# Reshaping a nanobody against a Lachnospiraceae DUF3848 protein

The starting design was a 112-residue nanobody, modelled against a helical face of a DUF3848 domain-containing protein from Lachnospiraceae. All structures and effects on binding here were computed by a model that predicts and assesses interfaces; none was measured. Residues are numbered sequentially along each chain, without an antibody numbering scheme.

Target sequence: MEEKIQSLYQKLRDISALYLIYRMQNNVEQVKKIIPEIQEFVLWFLDENRFGVEEELYQGMCQNIIVILDDILQAMEQEDIVLLHDAVAYGLMEYLQLFVEEEQEEGTDDNL

Starting nanobody: EVQLVESGGGLVQAGGSLRLSCVASGIDVGDSILAWYRQPPGNERDWVATIVQEHTRYADSVKGRFTVSRDNAKNTLYLQMNSLEPEDTATYYCWDLLNMIWGQGTLVTVSS

Backbone model:
Amino acid sequence: MEEKIQSLYQKLRDISALYLIYRMQNNVEQVKKIIPEIQEFVLWFLDENRFGVEEELYQGMCQNIIVILDDILQAMEQEDIVLLHDAVAYGLMEYLQLFVEEEQEEGTDDNL
Amino acid sequence: EVQLVESGGGLVQAGGSLRLSCVASGIDVGDSILAWYRQPPGNERDWVATIVQEHTRYADSVKGRFTVSRDNAKNTLYLQMNSLEPEDTATYYCWDLLNMIWGQGTLVTVSS
Repeated sequence: MEEKIQSLYQKLRDISALYLIYRMQNNVEQVKKIIPEIQEFVLWFLDENRFGVEEELYQGMCQNIIVILDDILQAMEQEDIVLLHDAVAYGLMEYLQLFVEEEQEEGTDDNL
Repeated sequence: EVQLVESGGGLVQAGGSLRLSCVASGIDVGDSILAWYRQPPGNERDWVATIVQEHTRYADSVKGRFTVSRDNAKNTLYLQMNSLEPEDTATYYCWDLLNMIWGQGTLVTVSS
């Protein structure tokens, strides 16, 4: 599952960067291609408290991811590129990031 | 082929109840991210409720009055609507995220 999460995170980051930095307006079309991966992650997250955090915190996270999912659904239905970007960049990706390894491999220079 | 067929709509007086059904084929409702939307006459579709596994979420306007559920054996999604108000008058649709597909809709008319 970790490899799938890493792949999904990178795909969404690329789509978000194309939208935000390069002003591309095709994020609905691009996200549509990866809906199966988004669904798989959401179902996986909702099935179990993966980090063993306090149950109250976990339930709040579940409610939050469902809010994010509802925004994605609305954005896809309405072809609302702004809502979709916000739901992805400031919602879904933050939850994916919890499981993504923040390795600085490309910067191998540890200074010392 | 994925299909969603809504039913159970009709004319009901304010304060009444209806139960809508969405029979699915080509998907398994137990493994799907599903939602109810509604389109009031002359207006855009509005989100009503989402169900994913054991998690449910509702729009503020229907919270406490509507309940979404499913029957996996019948492959059917339900919307129980109680304490209906004239403002609930709309065509109700079920929505499947994975295939980005709507049903044909079922009309609910709430008279005062």

In CDR1, Ile33 lay against the target's Gln39, Val42 and Leu69. CDR2 covered target Leu43, Leu46, Cys62, Ile66 and Val67, while its Thr50 and Arg57 made polar contacts with target Asp70. CDR3 reached target Lys32, Ile35, Pro36, Leu73 and Met76. From the framework, Trp47 rested on target Asp70, and Arg45 and Trp102 met target Glu77.

Each trial mutated the best design so far, called the reference, and was compared with it.

## Trial 1: p.Ile33Thr and p.Arg57Glu

Combining p.Ile33Thr in CDR1 with p.Arg57Glu in CDR2 had a strongly negative predicted effect, and the model could not place the variant reliably. Ile33 had offered a greasy surface to target Val42 and Leu69, and threonine is smaller and more polar. Arg57 had lain along target Ile66 and Val67 and formed a salt bridge with Asp70, which glutamate would tend to repel. Either change could have been responsible.

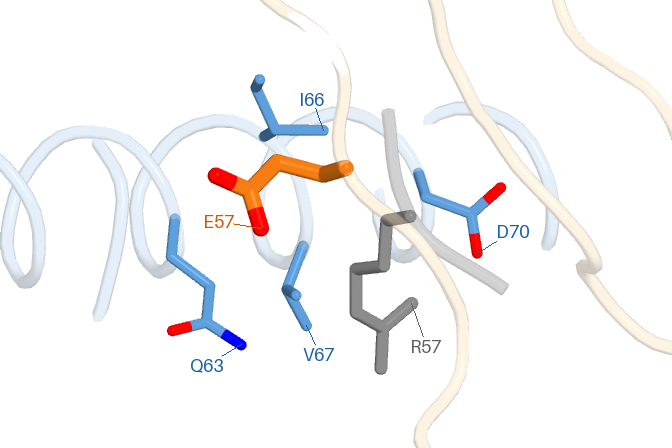
The p.Arg57Glu site near target Ile66, Val67 and Asp70, with the old side chain gray, the new one orange and target residues blue. In every panel, a dashed line is a polar contact in that particular model; the discussion ignores those that don't recur across predictions.

## Trial 2: p.Leu97Arg

The CDR3 mutation p.Leu97Arg underperformed badly in silico, leaving no trustworthy binding arrangement. Leu97 had sat against target Ile35 and Leu73. Burying a charge between such nonpolar side chains is costly, which probably explains the result.

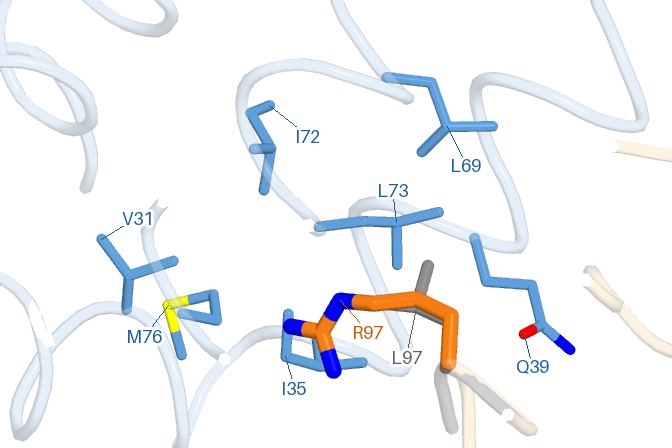
The p.Leu97Arg variant laid onto the reference pose, near target Ile35, Leu69 and Leu73.

## Trial 3: p.Gln53Trp and p.Leu97Asn

With p.Gln53Trp in CDR2 and p.Leu97Asn in CDR3, the predicted effect was sharply negative, and the docking became uncertain. Gln53 had touched target Leu43 and Leu46 and hydrogen-bonded to the backbone of Leu43 and Asp47. Tryptophan might have been too bulky there, while asparagine brought a polar group to the greasy site at binder position 97. Their effects could not be separated.

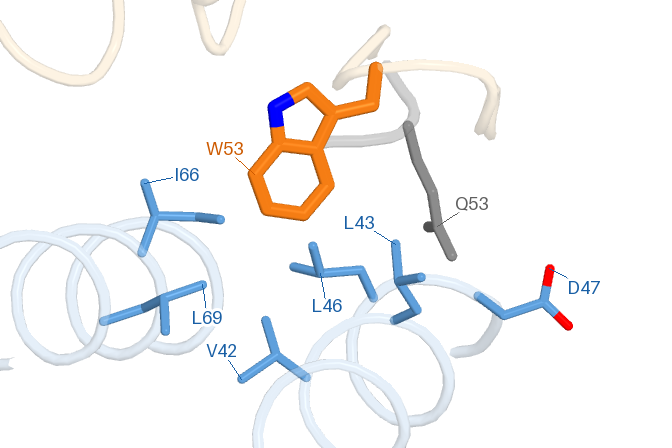
A close-up of p.Gln53Trp with target Leu43, Leu46 and Asp47.

## Trial 4: p.Val52Thr

On its own, p.Val52Thr in CDR2 underperformed the reference by a wide margin in silico. No dependable pose emerged. Val52 had rested on target Leu46, and threonine keeps nearly the same shape while exchanging a methyl for a hydroxyl. The likely problem was therefore polarity, with the hydroxyl shielded from water and short of a partner.

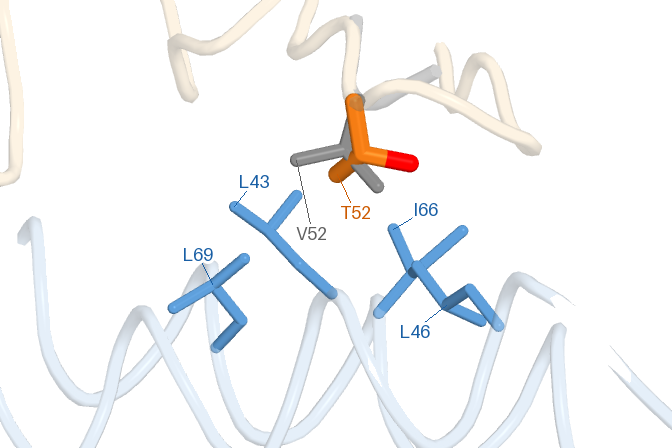
The p.Val52Thr variant overlaid on the reference pose, beside target Leu43, Leu46 and Ile66.

## Trial 5: p.Ile33Ser and p.Thr50Leu

The predicted effect of p.Ile33Ser in CDR1 plus p.Thr50Leu in CDR2 was heavily negative, with no well-defined complex. Serine would supply little of Ile33's contact with target Val42 and Leu69. Leucine lacks the hydroxyl that let Thr50 hydrogen-bond to target Asp70. Both losses were plausible causes, and the nanobody stayed as it began.

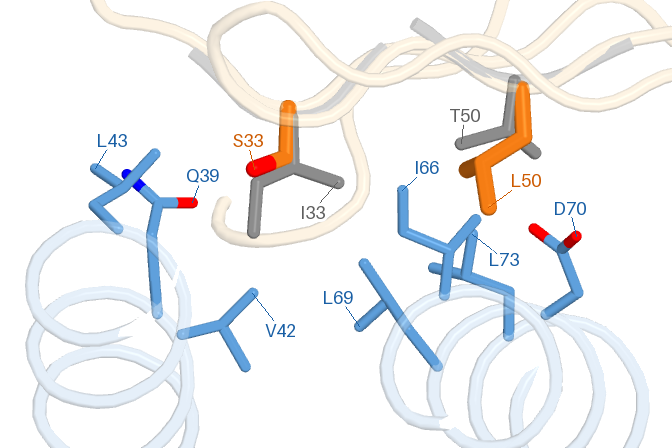
The p.Ile33Ser and p.Thr50Leu variant on the reference pose, with target Val42, Leu69 and Asp70.

## Trial 6: p.Leu98Tyr

In CDR3, p.Leu98Tyr performed about as well as the reference in silico. Leu98 had touched target Pro36. Tyrosine kept that contact, reached target Gln39 and hydrogen-bonded to it through the binder's backbone. The position evidently had room for a ring, but the additions brought no predicted advantage, so leucine stayed.

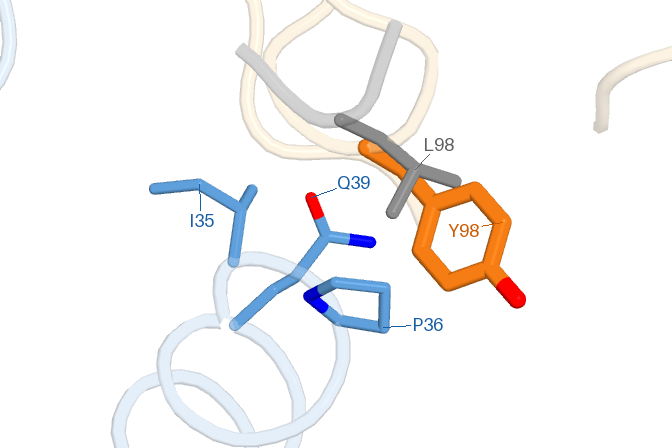
A close-up of p.Leu98Tyr beside target Ile35, Pro36 and Gln39.

## Trial 7: p.Ala35Leu and p.Glu54Arg

The variant carrying p.Ala35Leu in CDR1 and p.Glu54Arg in CDR2 outperformed the reference in silico. Neither original residue had kept a consistent contact with the target. Leu35 now reached target Leu73, presumably filling space that alanine left open. Arg54 only grazed target Glu55 and Gln59, though a positive charge may suit that acidic neighborhood.

Elsewhere, binder Leu97 gained target Leu69, while Trp102 lost target Glu77. Neither mutation could be credited alone, and both entered the new reference.

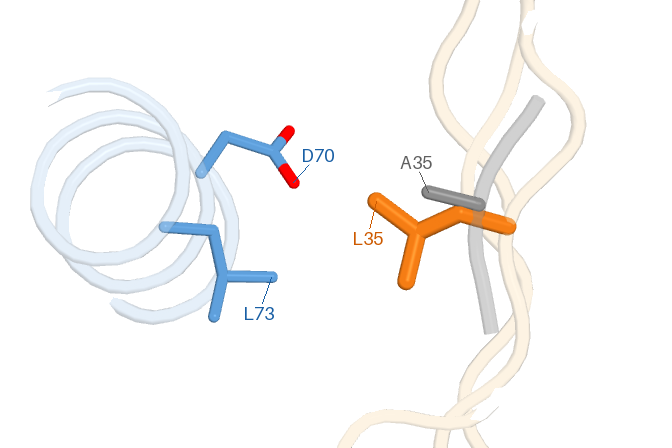
A close-up of p.Ala35Leu with target Asp70 and Leu73.

## Trial 8: p.Arg57Glu and p.Leu98Val

Pairing p.Arg57Glu in CDR2 with p.Leu98Val in CDR3 gave a large negative predicted effect. Glu57 lay against target Gln63 and Ile66, without arginine's salt bridge to Asp70 or its contact with Val67. Val98 touched target Ile35, Pro36 and Gln39, but lacked the backbone hydrogen bond to Gln39 that Leu98 made in the current reference.

The surroundings shifted too. Binder Thr50 and Trp47 let go of target Asp70, with Trp47 moving to Ile66, and binder Tyr37 hydrogen-bonded to Asp70 instead. Binder Leu35 lost target Leu73. This pattern suggested that charge reversal had disturbed the network around Asp70, although valine may have contributed.

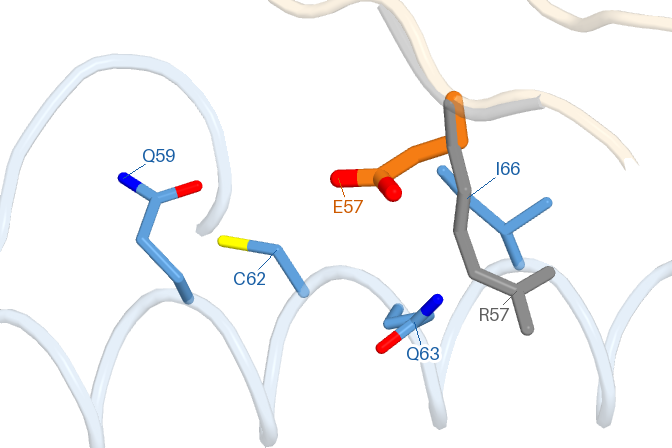
The p.Arg57Glu site with the reference binder laid onto the variant's pose, near target Gln63 and Ile66.

## Trial 9: p.Ile33Pro and p.Arg54Glu

Together, p.Ile33Pro in CDR1 and p.Arg54Glu in CDR2 underperformed severely in silico and yielded no reliable placement. Ile33 had been touching target Gln39, Val42, Leu43 and Leu69, whereas Arg54 only brushed the surface. Since the starting design had docked with Glu54, proline was the likelier suspect. It has less reach than isoleucine and constrains the backbone.

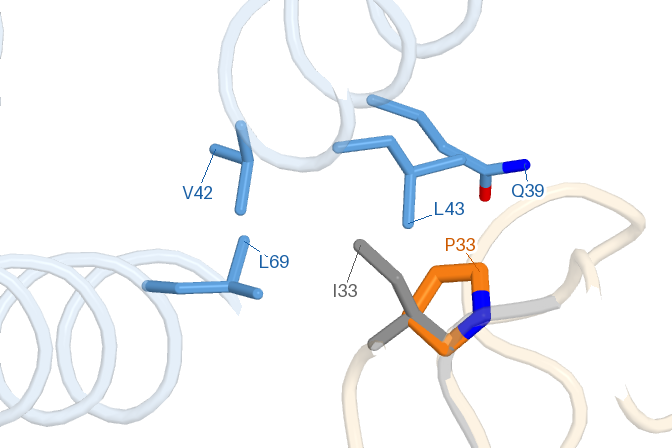
The p.Ile33Pro variant superimposed on the reference pose, with target Gln39, Val42, Leu43 and Leu69.

## Trial 10: p.Asp31Gly and p.Arg54Gly

The predicted effect was negative for p.Asp31Gly in CDR1 combined with p.Arg54Gly in CDR2. Gly31 skimmed target Gln39 and Leu43 much as aspartate had, and Gly54 lost arginine's faint contact with target Glu55 and Gln59. These small differences hardly explained the result. Looser loops or the loss of a positive charge may have mattered.

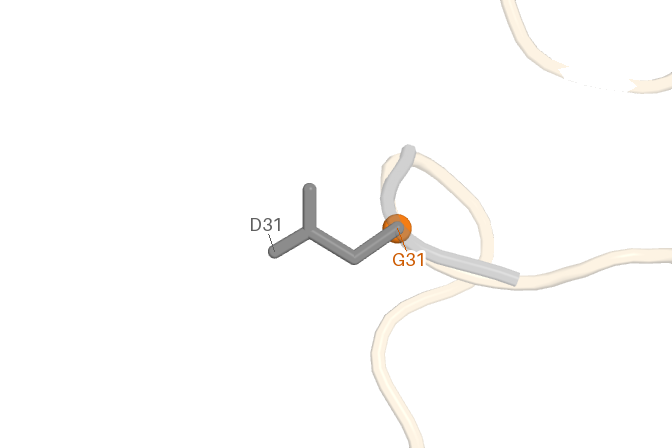
A close-up of p.Asp31Gly, with no target residue near enough to be drawn.

## Trial 11: p.Ile33Tyr and p.Leu97Tyr

Introducing p.Ile33Tyr in CDR1 and p.Leu97Tyr in CDR3 produced a variant that greatly underperformed in silico, with no convincing pose. Both original residues had touched target Leu69, with Ile33 also on Val42 and Leu43, and Leu97 on Ile35 and Leu73. Two large rings may have crowded this shared surface, or their hydroxyls may have been buried without partners.

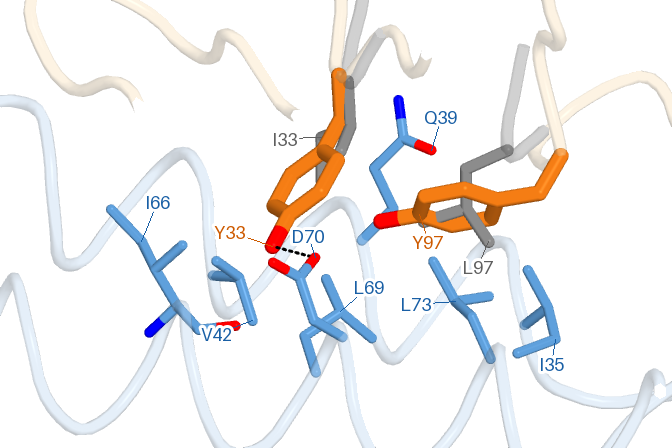
A close-up of p.Ile33Tyr and p.Leu97Tyr among target Ile35, Val42, Leu69 and Leu73.

## Trial 12: p.Arg57Lys and p.Met100Ala

For p.Arg57Lys in CDR2 with p.Met100Ala in CDR3, the predicted effect was strongly negative, and the model settled on no dependable arrangement. Lysine keeps the charge but lacks arginine's flat guanidinium group, which may have suited both the salt bridge to target Asp70 and the packing over Ile66 and Val67. Alanine removed most of a side chain that had touched target Lys32, so the loss could not be assigned to lysine alone.

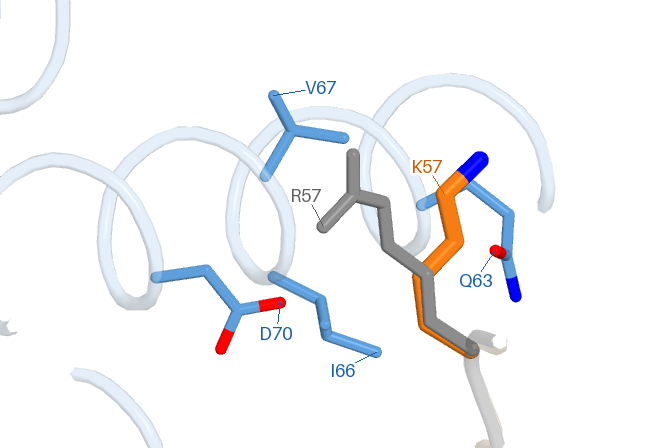
A close-up of p.Arg57Lys with target Ile66, Val67 and Asp70.

## Trial 13: p.His55Phe and p.Leu97Phe

Making p.His55Phe in CDR2 and p.Leu97Phe in CDR3 had a positive predicted effect. Phe55 retained histidine's contacts with target Leu46, Cys62 and Ile66 and added Gln59. Phe97 kept target Ile35, Leu69 and Leu73 and extended to Ile38 and Gln39. In addition, binder Val52 reached target Ile66, Arg54 hydrogen-bonded to the backbone of target Leu46, and Trp102 regained target Glu77.

Nonpolar rings plausibly filled both greasy sites more completely, though their individual shares were unknown. The fit of Phe97 also suggested that trial 11 had suffered from the tyrosine hydroxyl or from Tyr33, more than from a ring at position 97. Both phenylalanines were carried forward.

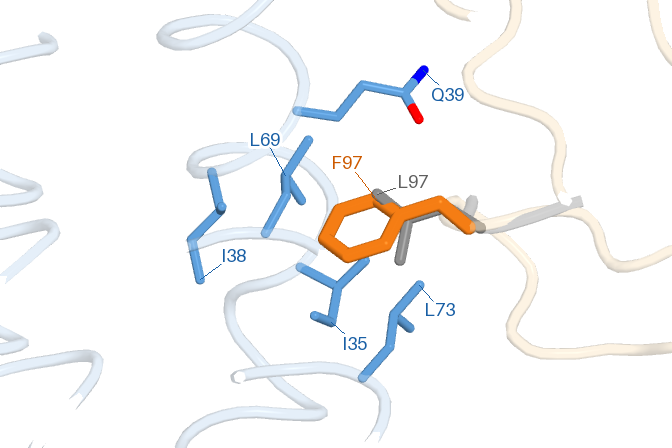
A close-up of p.Leu97Phe among target Ile35, Ile38, Gln39, Leu69 and Leu73.

## Trial 14: p.Ser32Ala and p.Gln53Leu

The predicted effect of p.Ser32Ala in CDR1 and p.Gln53Leu in CDR2 was essentially neutral. Binder position 32 made no lasting contact either way. Leu53 gave up glutamine's hydrogen bonds to the target backbone but lay against Leu43, Leu46 and Asp47, while binder Trp102 lost target Glu77. Nonpolar contact may have compensated for the missing bonds. Neither mutation was kept.

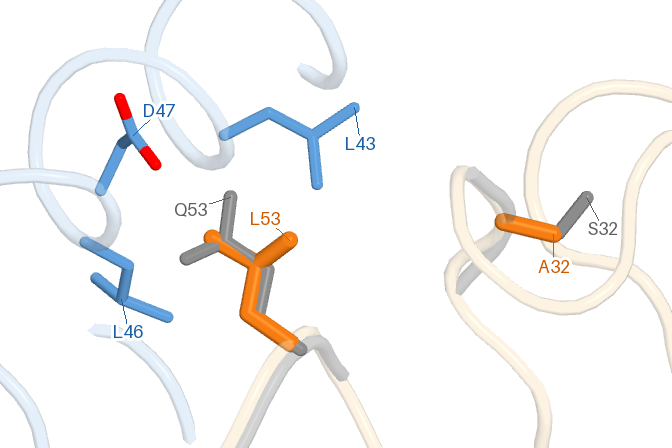
A close-up of p.Gln53Leu and p.Ser32Ala with target Leu43, Leu46 and Asp47.

## Trial 15: p.Trp95Val

The single CDR3 mutation p.Trp95Val outperformed the reference in silico. Trp95 had pressed against target Leu73 and Glu77, whereas valine only brushed Leu73, so the contacts did not explain the gain. Perhaps the large indole had become crowded once binder Leu35 and Phe97 also occupied the area around Leu73. Val95 joined the reference.

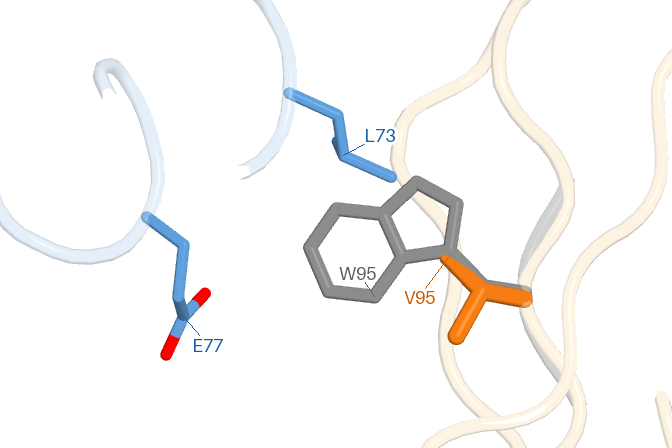
A close-up of p.Trp95Val beside target Leu73 and Glu77.

## Trial 16: p.Phe55Ser

In CDR2, p.Phe55Ser underperformed in silico. Phenylalanine had covered target Leu46, Gln59, Cys62 and Ile66, but serine made only glancing contact with Ile66. Binder Val52 also lost target Ile66, and Arg54 lost its hydrogen bond to the Leu46 backbone. Binder Ile33 gained target Val42 and the Thr56 backbone hydrogen-bonded to target Gln63, apparently too little to compensate. The ring seemed both to cover the patch and to position its neighbors, and it stayed.

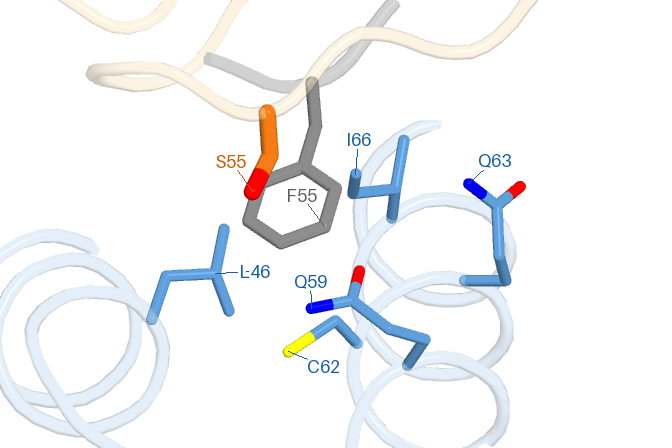
A close-up of p.Phe55Ser with target Leu46, Gln59, Cys62, Gln63 and Ile66.

## What the predictions favor on this target

The best design came from trial 15 and carried p.Ala35Leu, p.Glu54Arg, p.His55Phe, p.Trp95Val and p.Leu97Phe. It far outperformed the starting nanobody in silico, with a confidently modelled interface.

Final nanobody: EVQLVESGGGLVQAGGSLRLSCVASGIDVGDSILLWYRQPPGNERDWVATIVQRFTRYADSVKGRFTVSRDNAKNTLYLQMNSLEPEDTATYYCVDFLNMIWGQGTLVTVSS

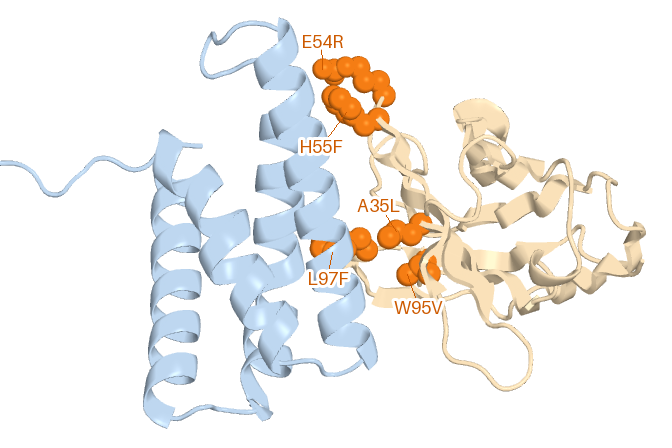
The whole final complex, with the target pale blue, the binder pale orange and side chains that differ from the start as orange spheres.

The predictions favored nonpolar side chains over two greasy regions. Against target Ile35, Ile38, Leu69 and Leu73, the best design used Phe97 alongside Ile33 and Leu35, with a small valine preferred to tryptophan at binder position 95. Against target Leu46, Cys62 and Ile66, it used Val52 and Phe55.

Polar groups belonged where they had partners. Binder Thr50 and Arg57 engaged target Asp70, Gln53 and Arg54 bonded to the target backbone, and Arg45 paired with target Glu77, although Arg45 was never varied. Binder positions 53 and 98 allowed some freedom, accepting leucine and tyrosine respectively.

The clearest things to avoid were a charge at binder position 97, a hydroxyl at 52 and a small polar residue at 55, each tested alone. Every replacement of Ile33 or Arg57 also fared much worse, though always alongside another mutation, so the predictions favor keeping both.